Designing a nanobody against a Pseudomonadota toxin

The target, a toxin from Pseudomonadota or possibly one domain of it: MLELLVRPRARRDLKEIWRYTVQQWGAAQADQYLYDLDREIQELLKFPELGTPYEHVRAGYRRLHVKRHLVFYRRDGQRLEIVRVLHDAMDVKSHL

The starting nanobody, numbered sequentially along its chain: EVQLVESGGGLVQAGGSLRLSCVASGIDFKNLNSAWYRQPPGNERDWVATISIYLAAYADSVKGRFTVSRDNAKNTLYLQMNSLEPEDTATYYCWDQQNKIWGQGTLVTVSS

The two are predicted to dock like this:
């Protein structure tokens, strides 16, 4: 199993998603959404190739689409690094 | 079978502290999003705090006073409650998001 590393910026992304989801739909929905994100991220530790390559914008990056968000990650040996978690409607190039 | 058992509740004076525990069996907390809820007498169950491997989050009414944590070696979820107020009186439940299961609850009574 790969070791998971979450960059500080990705942690902030997740906190903002939580805050927004609580504001819009309440804590129960935010819990479910965070659980769904976490479950898919845990699958990346088993199958790091689940996401699609994102080489055109950043060499070595992959992205996984989960609900309304894109999880950007890279593999570094036995570590899987979560780089950003961005809303699927954002201009991704300007935020990487 | 997944089972959650809360403990640590009791009677405490306003301004006091308690630490609640939730011990899991049949499941490994380190792979879970977990939460604490509370149900004041005669009221709905309200969210208190959530913990995952990414973050901890709190209801506004407890922010700064309560801290959620977990000890993976003991398969235990904790809620440290400081500066308790009478409105914190409730039955406290832990919640496992993966299996959609509640504990049986532990009663906290805060007296003035």
């Amino acid at each position: 199993m790969l070791e998971l590393l979450v960059r500080p910026r990705a942690r902030r992304d997740l906190k903002e998603i939580w805050r927004y989801t609580v504001q819009q739909w309440g804590a129960a929905q935010a819990d479910q959404y965070l659980y769904d994100l976490d479950r898919e991220i845990q699958e990346l530790l088993k199958f790091p190739e689940l996401g699609t390559p994102y080489e055109h914008v950043r060499a070595g990056y992959r992205r996984l689409h989960v609900k309304r968000h894109l999880v950007f990650y890279r593999r570094d040996g036995q570590r899987l690094e979560i780089v950003r978690v961005l809303h699927d409607a954002m201009d991704v190039k300007s935020h990487l | 079978e997944v089972q959650l058992v809360e403990s640590g509740g009791g009677l405490v004076q306003a301004g006091g502290s308690l630490r609640l525990s939730c011990v899991a069996s049949g499941i490994d907390f380190k792979n879970l999003n977990s939460a604490w809820y509370r149900q004041p007498p005669g009221n709905e169950r309200d969210w208190v705090a959530t913990i995952s491997i990414y973050l901890a989050a709190y209801a506004d009414s407890v922010k700064g006073r309560f801290t959620v944590s977990r000890d993976n070696a003991k398969n235990t979820l904790y809620l440290q409650m400081n500066s308790l107020e009478p409105e914190d009186t409730a039955t406290y439940y832990c919640w496992d998001q993966q299996n959609k299961i509640w504990g049986q609850g532990t009663l906290v009574t805060v007296s003035s």

All structures and changes in binding come from a computer model's assessment of each variant's interface, and none is measured.

1. What does Y54K do, exchanging an aromatic ring in the binder's CDR2 loop for a flexible, positively charged side chain? The starting design is the reference, and the model cannot place it reliably on the target, so Y54 has no known partners. Result: The variant comes out behind in the prediction and is dropped. Its placement is also uncertain, leaving no contacts to explain the difference.

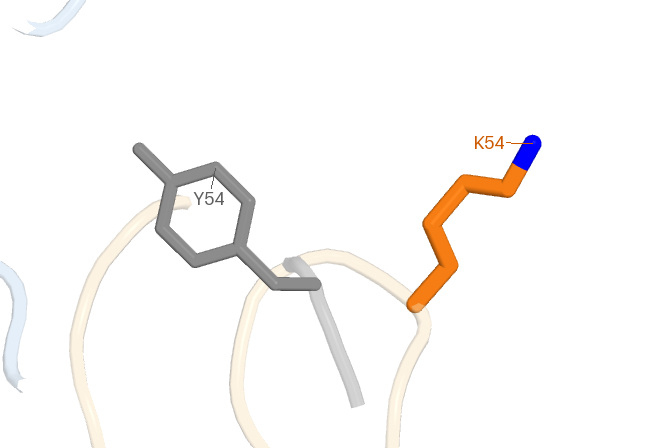
Y54K, with the old binder laid onto the new pose, the old side chain gray and the new one orange; target residues, blue in these close-ups, are too distant to appear here. These views use one predicted model apiece and draw its polar contacts as dashes; the discussion ignores those that don't recur across predictions.

2. How does the binder respond to A57K, which puts a long, charged side chain in place of a CDR2 methyl group? No contacts can be assigned to A57 in the reference. Result: The substitution is predicted to impair binding, so alanine stays. Without a dependable pose, the effects of charge and size cannot be told apart.

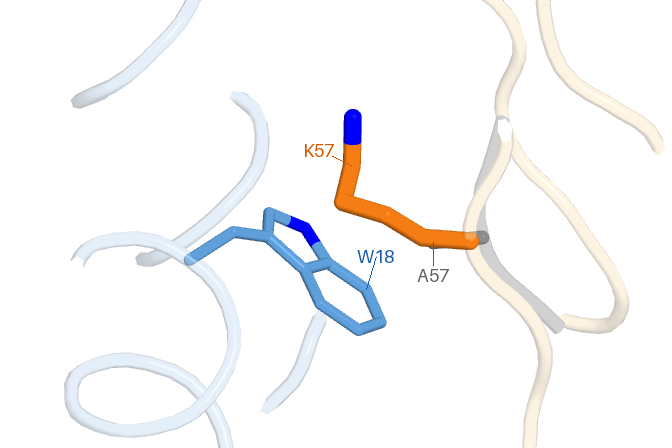
A57K in the binder, shown with target W18.

3. What follows from L55T, which makes this CDR2 side chain smaller and more polar? The surroundings of L55 on the target are unknown. Result: This is a poorer predicted binder, and leucine is retained. The model settles on no clear arrangement, so the cause stays open.

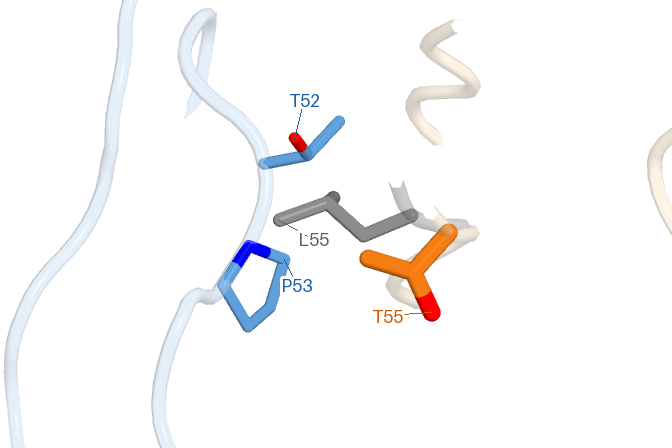
L55T with target T52 and P53, the old binder laid onto the new pose.

4. What is the effect of Y54P, which constrains the CDR2 backbone with a proline? The outgoing tyrosine has no established contacts. Result: The variant is less likely to bind, by the model, and is set aside. Proline may disturb the loop's shape, but there is no trustworthy complex to check this against.

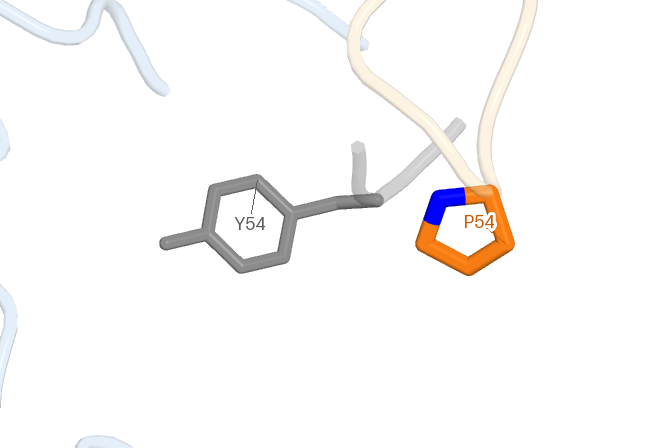
Y54P, with the old binder laid onto the new pose and no target residue near enough to draw.

5. How does T50F fare, trading a small hydroxyl-bearing residue in CDR2 for a large nonpolar ring? What T50 touches in the reference is uncertain. Result: The design is predicted to bind more weakly, so threonine stays. Its position on the target is unresolved and offers no explanation.

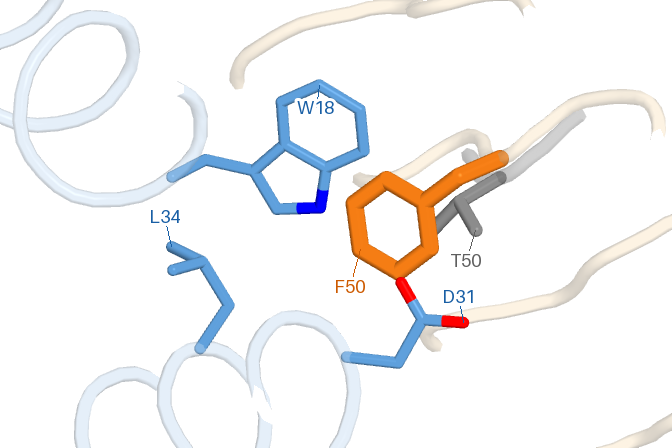
T50F in the binder, shown with target W18, D31 and L34.

6. What happens with L55W, which brings the largest aromatic side chain into CDR2? L55 still has no assignable partners. Result: Tryptophan comes out behind leucine in the prediction and is not kept. The pose is too doubtful to show whether its bulk is responsible.

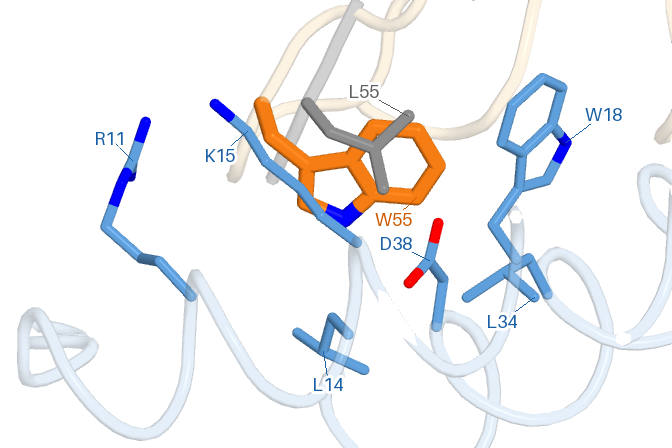
L55W in the binder, shown with target R11, L14, K15, W18, L34 and D38.

7. And what of L55H, which offers a smaller, polar ring at the same CDR2 position? The comparison is again with the unplaced leucine of the starting design. Result: Histidine is predicted to impair binding, and the reference stands. No reliable contacts emerge to account for it.

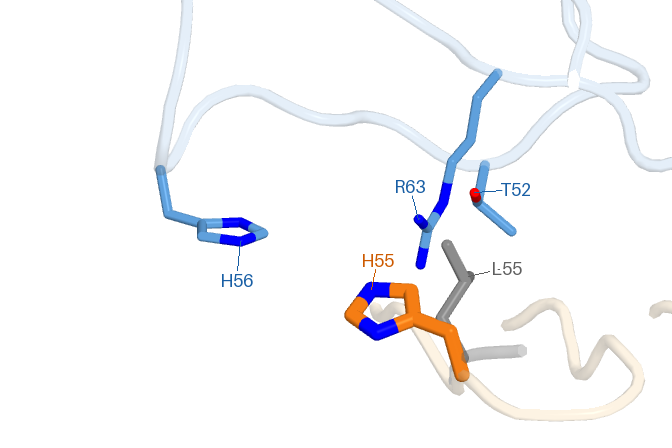
L55H with target T52, H56 and R63, the old binder laid onto the new pose.

8. What does Y54L do, replacing the CDR2 tyrosine with a smaller, purely nonpolar side chain? As before, Y54 has no defined contacts. Result: The variant is a better predicted binder and becomes the reference. The model now places the nanobody with confidence, with binder L54 against target L14, L34, L37, D38 and I41. This helical surface is largely hydrophobic, so leucine probably helps by covering it with a side chain of the same character.

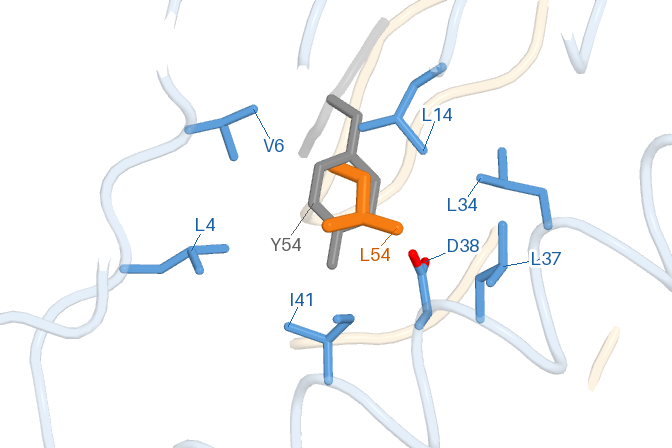
Y54L in the binder, shown with target residues including L14, L34, L37, D38 and I41.

9. How does L55G, which removes the neighbouring CDR2 side chain, change matters? In the reference, binder L55 rests on target L14 and L34. Result: The design is predicted to bind far more weakly and is discarded. The defined pose disappears. Lost hydrophobic packing is a likely cause, and glycine may also loosen the loop.

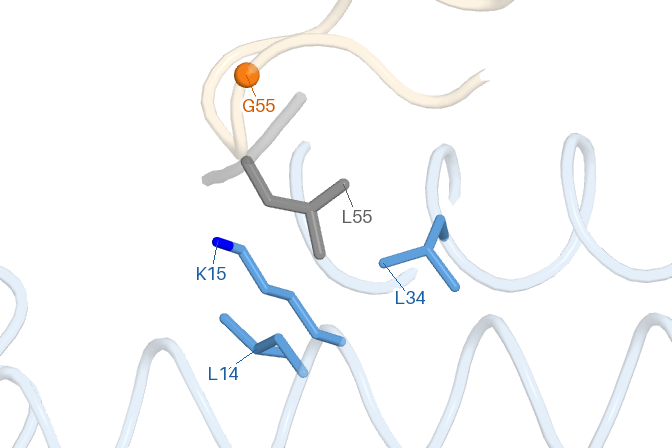
L55G in the binder, shown with target L14, K15 and L34.

10. What comes of L54I, which keeps the size of this CDR2 side chain but moves its branch point? Binder L54 touches target L14, L34, L37, D38 and I41. Result: The two designs are about level in the prediction, and the reference keeps leucine. I54 meets the same hydrophobic residues but not D38. Elsewhere, binder N33 gains a hydrogen bond to the backbone of target D31, and binder L55 reaches target W18. The patch seems to accept either branched shape.

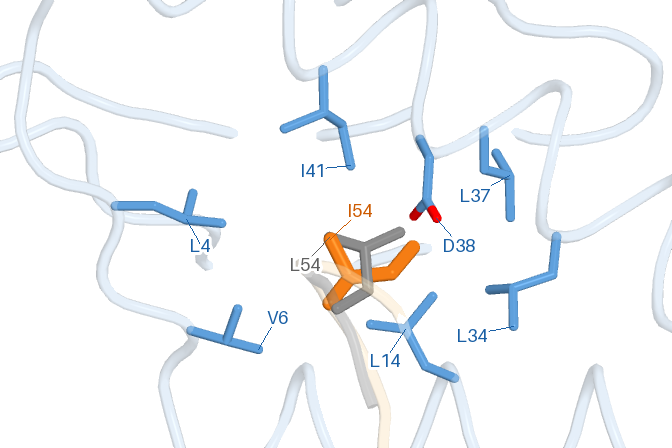
L54I in the binder, shown with target residues including L14, L34, L37, D38 and I41.

11. What does the rigid ring introduced by I53P do in CDR2? Binder I53 lies against target L4, D38, I41 and Q42. Result: The variant is less likely to bind, by the model, so isoleucine stays. The nanobody can no longer be placed reliably. Proline has less reach and lacks a backbone NH, so it may both give up packing and distort the loop that presents L54 and L55.

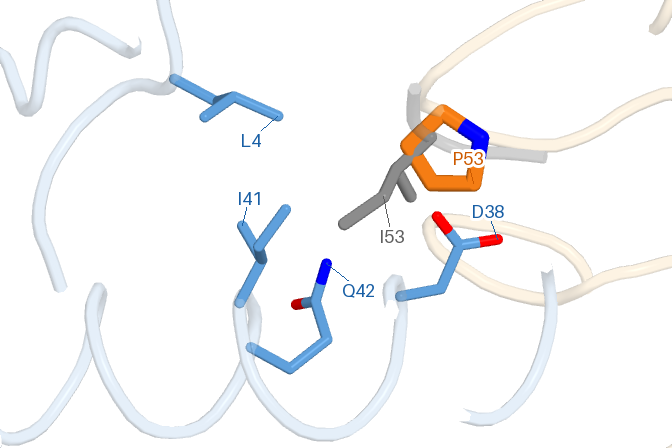
I53P in the binder, shown with target L4, D38, I41 and Q42.

12. How does N33Y fare, swapping a short amide in CDR1 for a ring with a hydroxyl? Binder N33 touches target Y35. Result: The substitution is predicted to improve binding and joins Y54L in the reference. Y33 forms a hydrogen bond with target D31 and lies against D31, L34, Y35 and D38. Tyrosine plausibly suits this mixed surface by covering nonpolar atoms while offering a donor to a carboxylate. The gain comes even though binder S52 and L54 both lose contact with target L34, and S52 loses a hydrogen bond to target D38.

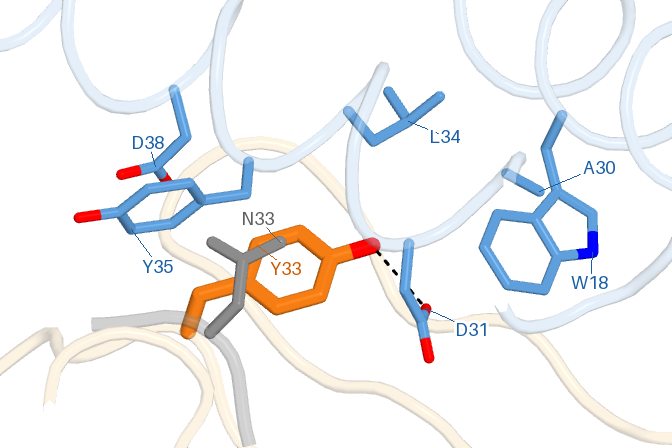
N33Y in the binder, shown with target residues including D31, L34, Y35 and D38.

13. What is the effect of L55F, which puts a flat, nonpolar ring at this CDR2 position? Binder L55 contacts target L14 and L34. Result: Phenylalanine comes out ahead in the prediction and is carried forward. F55 keeps target L34 and meets W18 in place of L14. Binder Q98 also gains a hydrogen bond to target Y35, while binder L54 leaves target L37. Packing against the tryptophan is a plausible benefit. A ring alone may not suffice, since tryptophan and histidine fall behind at this position, although both are tried only in the starting design.

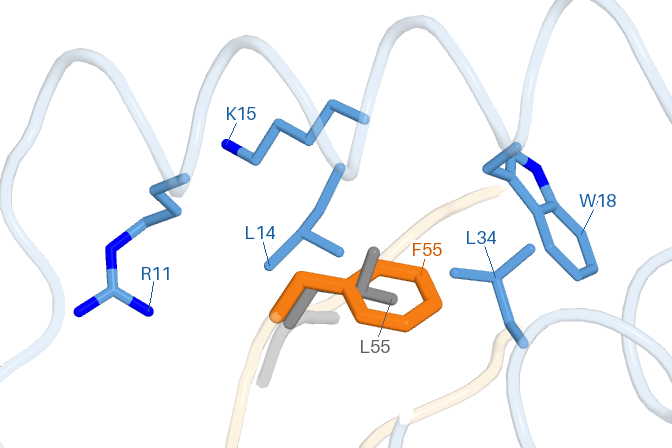
L55F in the binder, shown with target R11, L14, K15, W18 and L34.

14. What happens when A57F adds another ring to CDR2? The methyl group of binder A57 sits against target W18. Result: This is a poorer predicted binder, and alanine remains. F57 reaches target L14 and K15 as well as W18, but binder F55 loses W18, and binder Q98 loses its hydrogen bond to target Y35. The new ring may be crowding out F55. Together with A57K, this suggests that position 57 suits a small side chain.

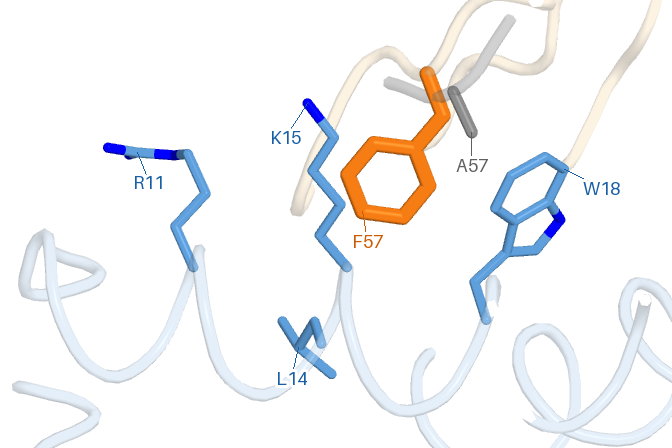
A57F in the binder, shown with target R11, L14, K15 and W18.

15. What does Q98R do, lengthening a CDR3 side chain and giving it a positive charge? Binder Q98 leans on target Y35 and forms a hydrogen bond with it. Result: Predicted binding is essentially unchanged, and the reference keeps glutamine. R98 still lies against Y35 but lacks the hydrogen bond, which suggests that this bond contributes little or that arginine makes up for it.

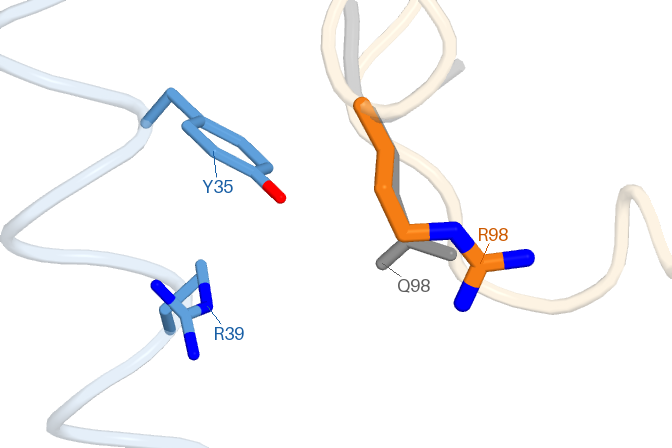
Q98R in the binder, shown with target Y35 and R39.

16. How does the design respond to S52Y, which moves a CDR2 hydroxyl to the end of a large ring? In the current reference, binder S52 again has a hydrogen bond to target D38. Result: The variant comes out far behind in the prediction and is dropped. No dependable pose remains. Serine probably fits a tight space near D38, where tyrosine could neither fit nor hold its hydroxyl in the same place.

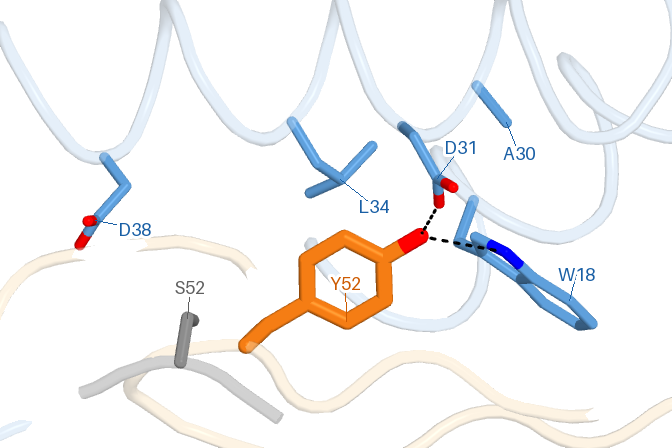
S52Y in the binder, shown with target W18, A30, D31, L34 and D38.

17. What follows from L54Y, which returns this CDR2 position to its starting residue? Binder L54 touches target L14, D38 and I41, and its backbone forms a hydrogen bond with target R11. Result: The design is predicted to bind far more tightly and becomes the reference. Y54 keeps those contacts, extends to target V6 and adds a hydrogen bond to D38. Binder T50 now lies against target D31, binder F55 meets target L14, and the backbone of binder I53 bonds to target R11. In exchange, binder N31 loses its backbone hydrogen bond to target Q42, binder Y33 leaves target D38, and binder I53 leaves target L4. The preference seen in step 8 is thus reversed. Y33 and F55 are the only differences in background, and they may hold the nanobody where Y54 can use both its ring and its hydroxyl, though no variant shows whether both are needed.

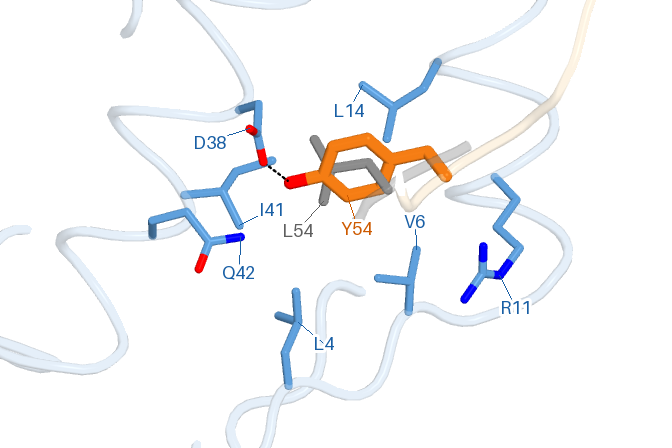
L54Y in the binder, shown with target residues including V6, R11, L14, D38 and I41.

18. What is the effect of Q97R, which replaces a neutral CDR3 amide with a longer, positively charged group? Binder Q97 rests on target D31 and Y35 and forms a hydrogen bond with target Q32. Result: The substitution is predicted to impair binding, so glutamine stays. R97 keeps these interactions and also presses against Q32, but binder K100 loses its own hydrogen bond to that residue. Arginine may displace or repel the lysine, outweighing any attraction to target D31.

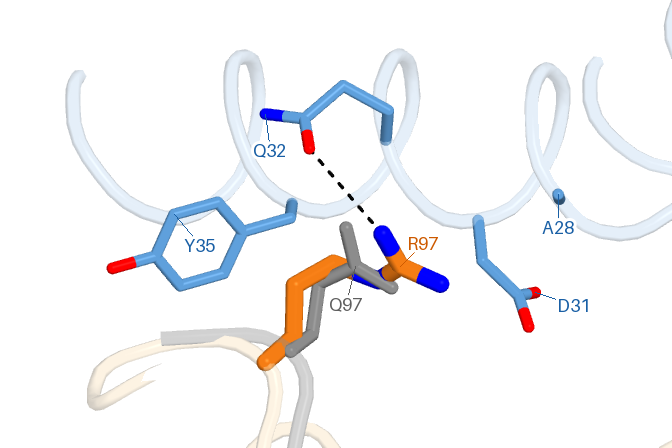
Q97R in the binder, shown with target A28, D31, Q32 and Y35.

The best design overall is the reference from step 17, a far better predicted binder than the start, with a confidently modelled interface. Because position 54 is tyrosine again, it differs from the start only by N33Y and L55F.

The final sequence: EVQLVESGGGLVQAGGSLRLSCVASGIDFKNLYSAWYRQPPGNERDWVATISIYFAAYADSVKGRFTVSRDNAKNTLYLQMNSLEPEDTATYYCWDQQNKIWGQGTLVTVSS

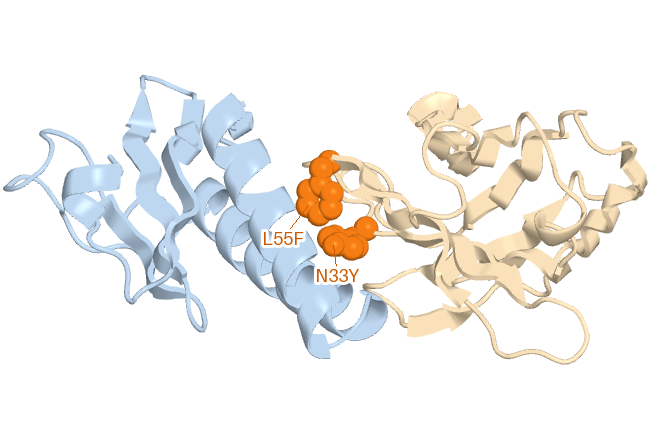
The whole final complex, with the target pale blue, the binder pale orange and the side chains changed by N33Y and L55F as orange spheres.

For this target, the predictions favor aromatic side chains that cover its hydrophobic helical surface and form hydrogen bonds with the aspartates within it. Tyrosine at binder position 33 bonds to target D31 while covering L34 and Y35. Tyrosine at 54 bonds to target D38 while covering V6, L14 and I41. Phenylalanine at 55 lies across target L14, K15, W18 and L34. These are best taken as a set, since leucine is favored over tyrosine at 54 when the other two are absent.

Around this core, the predictions favor small residues at binder positions 50, 52 and 57, where T50 bonds to target D31 and A57 sits against target W18. The CDR2 backbone bonds to target R11 through I53 and Y54, and to target K15 through A56, while the binder's framework W47 covers target W18 and A27. In CDR3, glutamine is favored over arginine at 97, where it shares target Q32 with binder K100, whereas position 98 accepts either residue against target Y35.

The predictions argue most strongly against a bulky ring at binder position 52 and against removing the side chain at 55. They also disfavor proline at 53, large residues at 57 and arginine at 97. Phenylalanine at 50, lysine or proline at 54, and threonine, histidine or tryptophan at 55 are disfavored too, though that evidence comes only from the starting design, whose place on the target is uncertain.